What shaped a nanobody's predicted binding to a PTS IIA component

The target was the N-acetylgalactosamine-specific IIA component of a PTS system from Mycoplasmatota, or possibly one domain of it.

Target sequence: MKVDFIIVGHAKYPEGIKSVLEFVVGIEENVYTYNIDENNEINSLKTKLETHFNNDNAKVIIADIPGGSPHQKAMELAMNNKKQQVIVFGGLSTSAIIDTSIKALLLSPSDFETLKNNCKANFDNIASFTTYYSN

Starting nanobody, numbered sequentially along the chain: QVQLVESGGGLVQPGGSLRLSCAASGFTFSSSLMSWVRQAPGEGFEWVSSITPSGLTYDGDSAKGRFTTSRDDAKNTLYLQMSNLQPEDTGVYYCATPHRPGGGLQELSWGQGTQVTVSS

Computed backbone of the complex, before any changes:
Amino acid sequence: MKVDFIIVGHAKYPEGIKSVLEFVVGIEENVYTYNIDENNEINSLKTKLETHFNNDNAKVIIADIPGGSPHQKAMELAMNNKKQQVIVFGGLSTSAIIDTSIKALLLSPSDFETLKNNCKANFDNIASFTTYYSN
Amino acid sequence: QVQLVESGGGLVQPGGSLRLSCAASGFTFSSSLMSWVRQAPGEGFEWVSSITPSGLTYDGDSAKGRFTTSRDDAKNTLYLQMSNLQPEDTGVYYCATPHRPGGGLQELSWGQGTQVTVSS
Repeated sequence: MKVDFIIVGHAKYPEGIKSVLEFVVGIEENVYTYNIDENNEINSLKTKLETHFNNDNAKVIIADIPGGSPHQKAMELAMNNKKQQVIVFGGLSTSAIIDTSIKALLLSPSDFETLKNNCKANFDNIASFTTYYSN
Repeated sequence: QVQLVESGGGLVQPGGSLRLSCAASGFTFSSSLMSWVRQAPGEGFEWVSSITPSGLTYDGDSAKGRFTTSRDDAKNTLYLQMSNLQPEDTGVYYCATPHRPGGGLQELSWGQGTQVTVSS
């Protein structure tokens, strides 16, 4: 199935994550980035994000900060467009985002239920994408 | 089981104030992101605000300058102080939290909501 992989957040976060996907995985297509900063207000991000709801592609939306304004707008759009096939994450680690992009864009799942289950596994196992060490 | 119970809604005149409360149980409130979300009659959902465990708030456009979100972790209670209410603030107000843990669910946990009606 076709997927729009959409990264939203503050400052250079979306561009930074996209650059990691390009470098580490080689994913260059169907990745979209929208940000807020001093020159880009949340309403501009909302308008750009809304353009993805004019097609039948599944939407996998990655927001930088759970509860932040980009995340709030992504959740509003998902909840107010229940006929659309939408998955929203907030606060995934870089490694979890990389794995999600592979599942959504490279593995080409046959239907939304499969895409949803594959992506949700990264939320269910979020500790597996993080490490800690100290002396 | 996660339980969220909103209260404090009612009828108020334009320019008035209300304080909404959300009593939470069944999860670790003090480590959870909490949100206020509203729905006007015949309209879609609108995010009002979110508050992190550390007390940092992210206000939606409708809340800026008029609404204050706070939490009392000792009482497991989320608050929304609303001031200068206008007719367009009329709707059902829900508190919400990301669903956790092991349930495998993809949606927020919601309360039943509390009605706020602003009319002259």

Every structure and binding outcome here was computationally predicted, and none was measured.

1. The first mutant had aspartate in place of the binder's Tyr58, a CDR2 residue that lay against target Ile65, Gly67 and Gly68 and hydrogen-bonded through its backbone to Gln72. The model suggested that affinity stayed about where it was, so the starting design remained the baseline. Asp58 kept the Gln72 bond, touched Gly68 and Ser69, and bonded to Ser69's backbone, perhaps compensating for the lost ring.

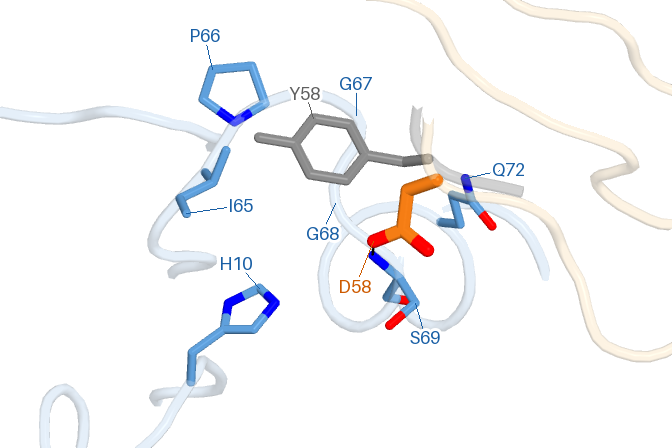
Aspartate in place of Tyr58 near target Ile65 to Ser69, with the old side chain gray, the new one orange and target residues blue. These views use one predicted model apiece and draw its polar contacts as dashes; the text follows the consensus of the predictions, so the two can differ.

2. Tyrosine went in place of CDR2's Thr52, which had no persistent contact with the target. According to the prediction, this mutant bound better, and it became the baseline. Tyr52 reached target Ile65 and Pro66 and hydrogen-bonded to the Pro66 backbone. The longer side chain apparently spanned a gap that threonine could not.

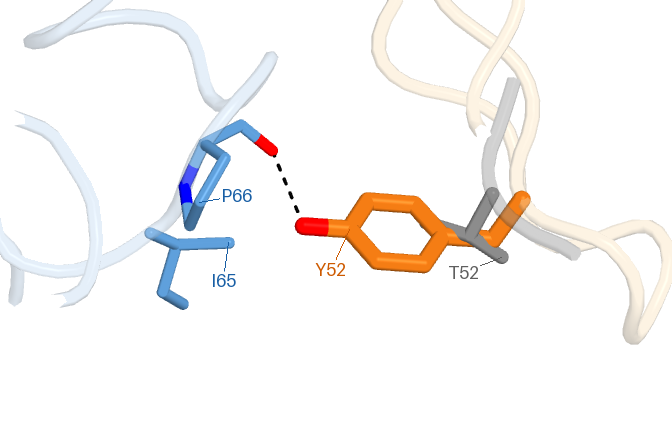
Tyrosine in place of Thr52, with target Ile65 and Pro66.

3. With Tyr52 present, aspartate again went in place of Tyr58, whose ring covered target Ile65, Gly67 and Gly68. The result was a predicted loss of affinity. Asp58 bonded to Ser69 as before, while binder Ser50 and Tyr52 gained hydrogen bonds to the backbone of target Gly67 and Gly68, respectively. The contacts did not explain the loss, but the mutation's effect seemed to depend on its surroundings.

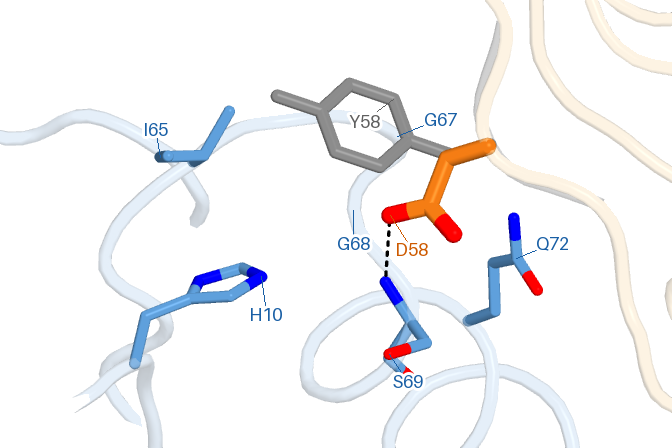
Aspartate in place of Tyr58, with target Ile65, Gly67, Gly68 and Ser69.

4. Alanine in place of Tyr58 removed the ring from that same target loop. This yielded a looser binder in the model. Only the backbone bond to target Gln72 survived, so the likely cost was giving up side-chain contact with nothing in return.

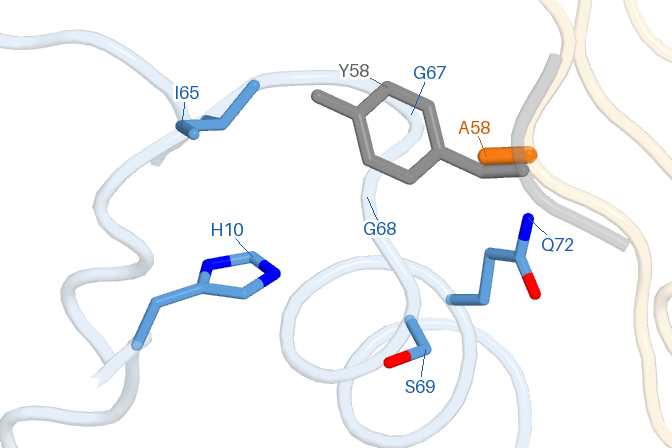
Alanine in place of Tyr58, with target Ile65, Gly67, Gly68 and Gln72.

5. Valine went in place of Tyr52, which touched target Ile65 and bonded to Pro66. Predicted affinity sank below the baseline. Val52 only grazed Pro66. Like the original threonine, it was probably too short, and its side chain could not hydrogen-bond.

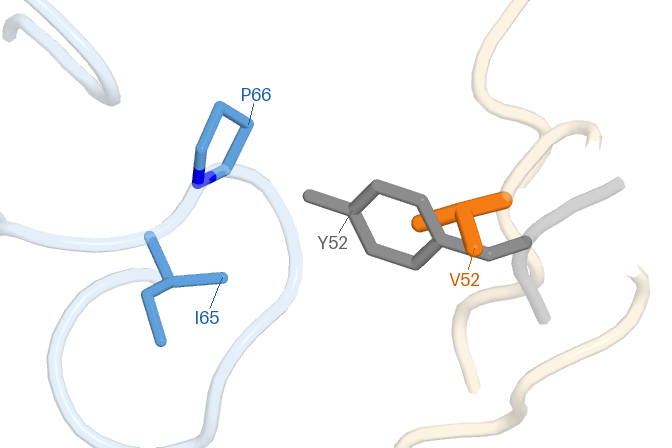
Valine in place of Tyr52, with target Ile65 and Pro66.

6. In CDR3, phenylalanine went in place of Pro98, which made no lasting target contact. The model suggested higher affinity, and this became the baseline. Phe98 settled against His71 and Met75 on a target helix, both good partners for an aromatic ring. Binder Leu105 also gained a backbone-to-backbone bond with target Phe123, so some benefit may have come from the loop adjusting.

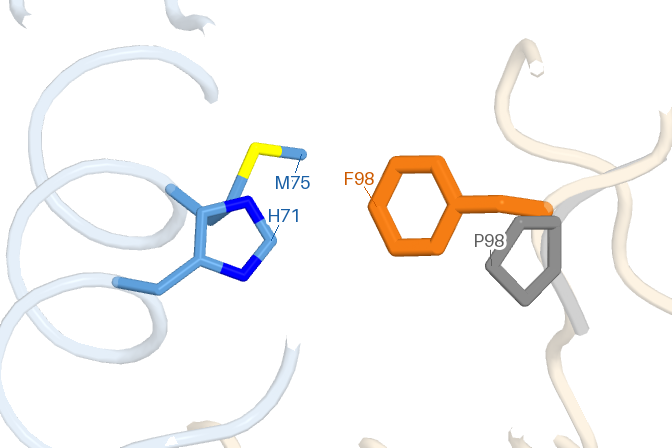
Phenylalanine in place of Pro98, with target His71 and Met75.

7. This mutant combined phenylalanine in place of Ser50, glutamate in place of Tyr58 and tryptophan in place of Leu105. Ser50 had touched target Gly67, Tyr58 the surrounding loop, and Leu105 target Phe89, Lys120 and Phe123. It was predicted to bind far worse than the baseline. Phe50 reached target His71 and Gln72, but Glu58 lost Ile65 and Gly68, and Trp105 left both phenylalanines for Lys116 and Lys120. Binder Leu33 and Tyr52 also lost target Pro66, and Phe98 lost His71. Added bulk may have shifted the interface, though no single mutation could be blamed.

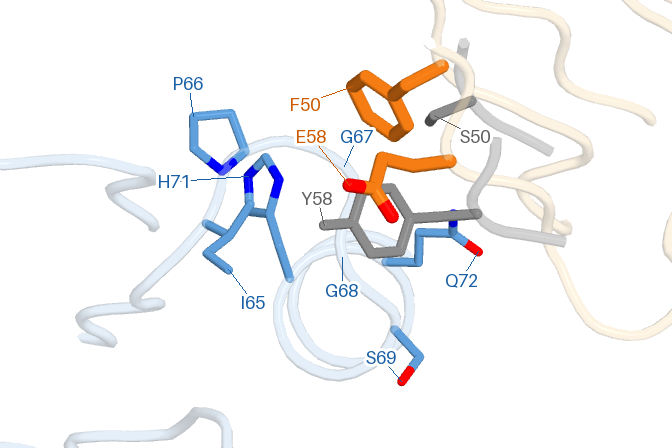
Glutamate in place of Tyr58 and phenylalanine in place of Ser50, with target Ile65 to Ser69, His71 and Gln72.

8. Next came glycine in place of Tyr58, leucine in place of Arg100 and alanine in place of Gly103. Tyr58 had covered the target's glycine loop, Arg100 had no regular partner, and Gly103 brushed target Phe123 to Ile126. The outcome was a predicted affinity loss. Gly58 disengaged and Tyr52 stopped nestling against target Pro66, while contacts at 100 and 103 were unchanged. Removing the ring was the likeliest cause, given the earlier alanine mutant at 58.

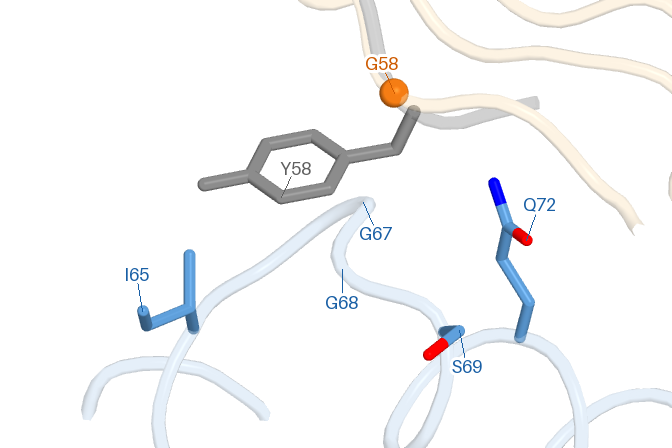
Glycine in place of Tyr58, with target Ile65, Gly67, Gly68 and Gln72.

9. Methionine went in place of CDR3's Leu108, which lightly touched target Met75 and Met79. This gave a looser binder in the prediction. Met108 made firmer contact with Met79, and binder Arg100 and Gln106 picked up target Phe123. However, Leu105 lost Phe89 and its bond to Phe123, and binder Glu107 lost its salt bridge to target Lys120. The local gain apparently unsettled the rest of CDR3.

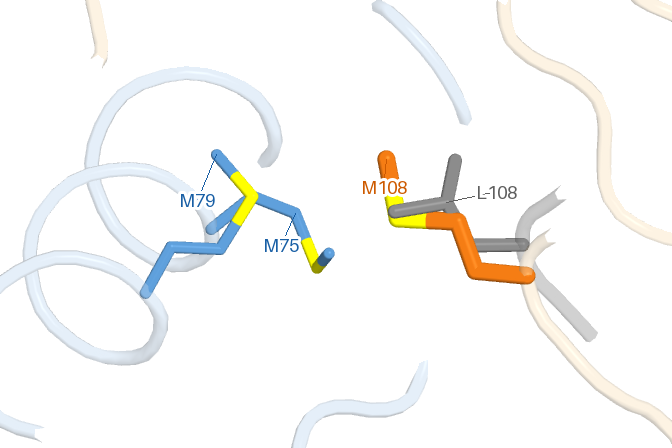
Methionine in place of Leu108, with target Met75 and Met79.

10. Phenylalanine in place of Tyr58 removed just the hydroxyl from the ring lying on target Ile65, Gly67 and Gly68. Predicted affinity stayed about level, and the baseline stood. Phe58 kept all the same contacts, suggesting that the hydroxyl added little. Glycines leave the backbone exposed, which suits a flat ring.

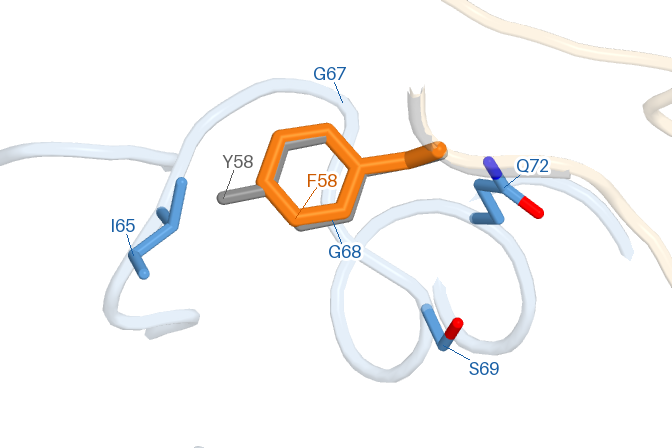
Phenylalanine in place of Tyr58, with target Ile65, Gly67 and Gly68.

11. Phenylalanine went in place of Gly103, which skimmed target Phe123 to Ile126. The model suggested little change in affinity, so the mutation was not kept. Phe103 touched target Asn125 and formed a backbone-to-backbone bond with Ile126, while Leu105 lost Lys120. These changes may have cancelled out.

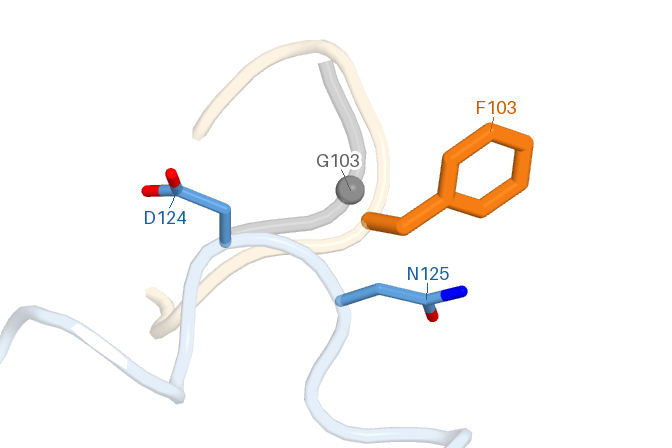
Phenylalanine in place of Gly103, with target Asp124 and Asn125.

12. This mutant had phenylalanine in place of Tyr52, leucine in place of Arg100 and valine in place of Leu105. Tyr52 had bonded to target Pro66, Arg100 was unengaged, and Leu105 sat against Phe89, Lys120 and Phe123. According to the prediction, it bound far worse. Phe52 kept only Ile65, neither Leu100 nor Val105 held the target, and the Glu107 salt bridge disappeared. Both the missing hydroxyl and the shorter side chain at 105 plausibly contributed.

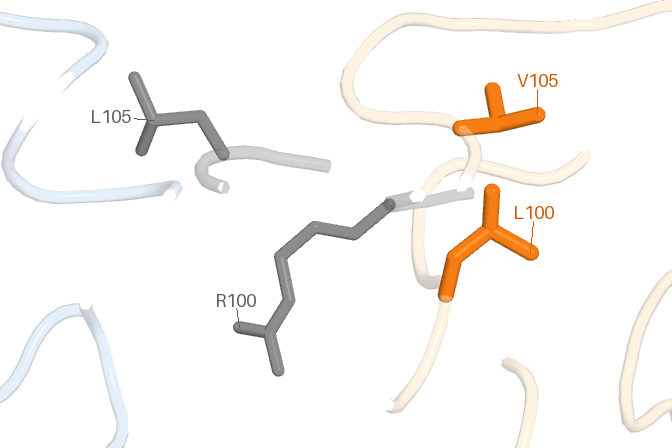
Valine in place of Leu105 and leucine in place of Arg100, with the old binder overlaid on the new pose and no target residue near enough to draw.

13. Arginine in place of CDR1's Leu33, asparagine in place of Tyr58 and tyrosine in place of Leu105 came together. The old residues had touched target Pro66, the glycine loop and the Phe89 patch, respectively. The result was a large predicted loss. Arg33 kept Pro66, and Tyr105 touched target Phe89, Leu92, Lys120 and Ile126 and bonded to Cys119's backbone, but lost Phe123. Asn58 had only a bond to Gly67's backbone, and Ser50 and Tyr52 lost packing against that loop. Weakened CDR2 contacts may have outweighed the gains, although the mutations were not separated.

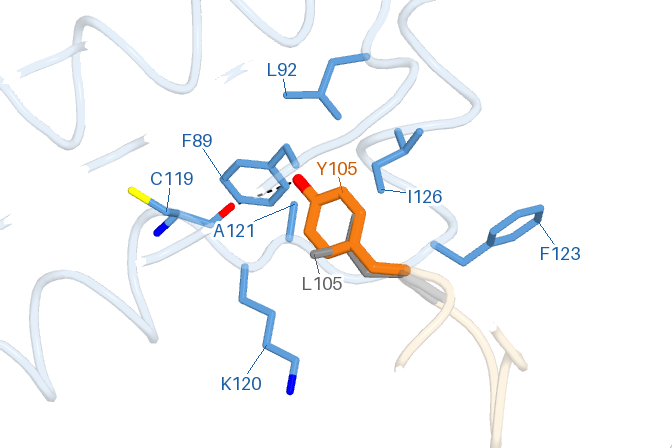
Tyrosine in place of Leu105, with target Phe89, Leu92, Cys119, Lys120, Phe123 and Ile126.

14. This mutant combined aspartate in place of Tyr58, asparagine in place of Arg100 and isoleucine in place of Leu108. Tyr58 had covered the glycine loop, Arg100 was free, and Leu108 grazed target Met75 and Met79. Together they yielded a tighter predicted binder, which became the baseline. Asp58, Ser50 and Tyr52 bonded to the backbone of target Ser69, Gly67 and Gly68, respectively. Asn100 stayed unengaged, Ile108 only brushed Met75, and Leu105 lost its bond to Phe123. The same new bonds had accompanied a loss in mutant 3, so they did not explain the gain.

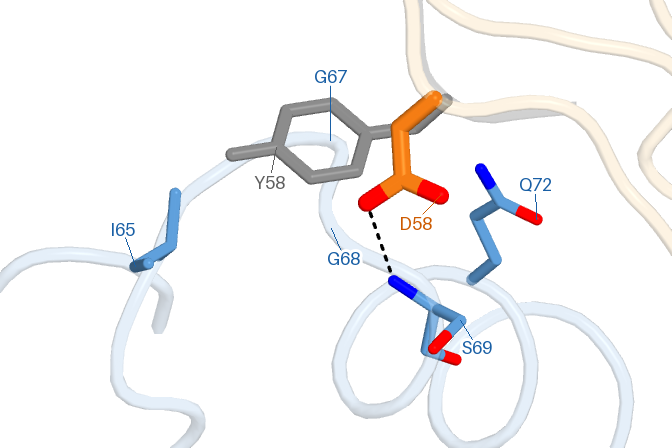
Aspartate in place of Tyr58, with target Ile65, Gly67, Gly68, Ser69 and Gln72.

15. Tyrosine went back in place of Asp58, which touched target Gly68 and bonded to Ser69 and Gln72. Predicted affinity stayed roughly level, so Asp58 remained. The ring regained Ile65 and Gly67, while the Ser69 bond and Tyr52's bond to Gly68 vanished. This suggested that the previous gain came from Asn100, Ile108 or both.

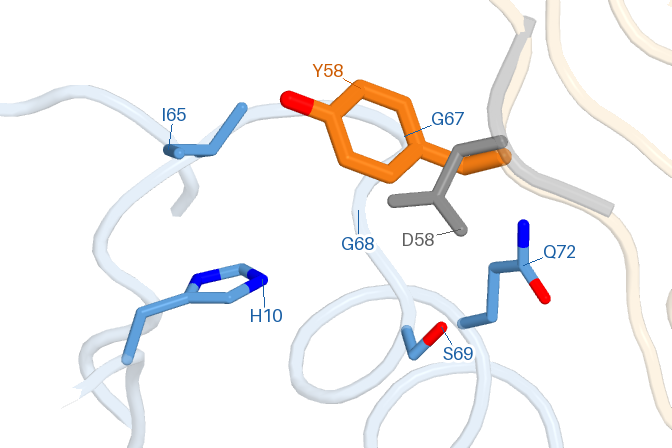
Tyrosine in place of Asp58, with target Ile65, Gly67, Gly68 and Ser69.

16. Alanine went in place of Gly103, which now had a backbone-to-backbone bond with target Ile126. The model suggested essentially unchanged affinity, and glycine stayed. Ala103 kept the bond and touched target Asn125. As with phenylalanine, a side chain here seemed to matter little.

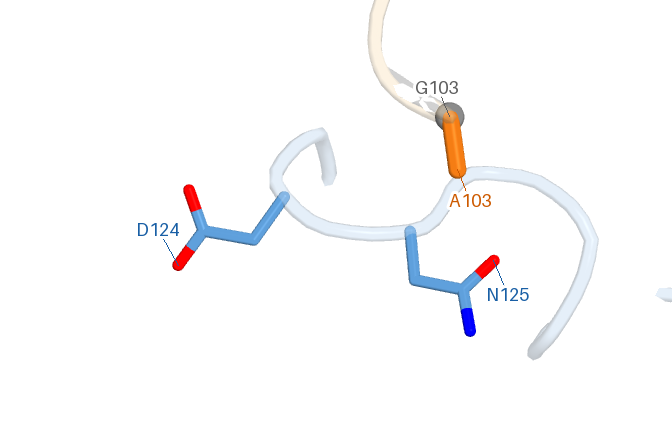
Alanine in place of Gly103, with target Asp124 and Asn125.

The best design was mutant 14, carrying Tyr52, Asp58, Phe98, Asn100 and Ile108. It was predicted to bind far better than the start, with a confidently modelled interface.

Final sequence: QVQLVESGGGLVQPGGSLRLSCAASGFTFSSSLMSWVRQAPGEGFEWVSSIYPSGLTDDGDSAKGRFTTSRDDAKNTLYLQMSNLQPEDTGVYYCATFHNPGGGLQEISWGQGTQVTVSS

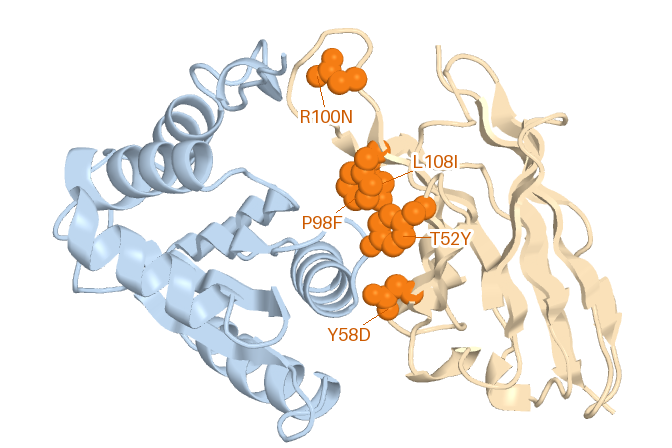
The final complex, with the target pale blue, the binder pale orange and side chains that differ from the start as orange spheres.

For this target, the predictions favored aromatic side chains at two binder positions: tyrosine at 52, reaching target Ile65 and the Pro66 backbone, and phenylalanine at 98, against His71 and Met75. Position 58 accepted an aromatic ring on the glycine loop or, in some backgrounds, aspartate bonding to Ser69. Binder Leu33 and Ser50 also held that loop, while the untested framework residues Phe45, Trp47 and Trp110 covered the helix around target Met79.

In CDR3, the favored arrangement had Leu105 against target Phe89, Lys120 and Phe123, Glu107 paired with Lys120, and the backbone at 103 and 104 bonded to Ile126 and Asp124. Asn100 and Ile108 were favored together, for unclear reasons. The predictions argued against short side chains at 52, alanine or glycine at 58, and methionine at 108. Every mutant that replaced Leu105 was predicted to bind far worse, though each carried other mutations too.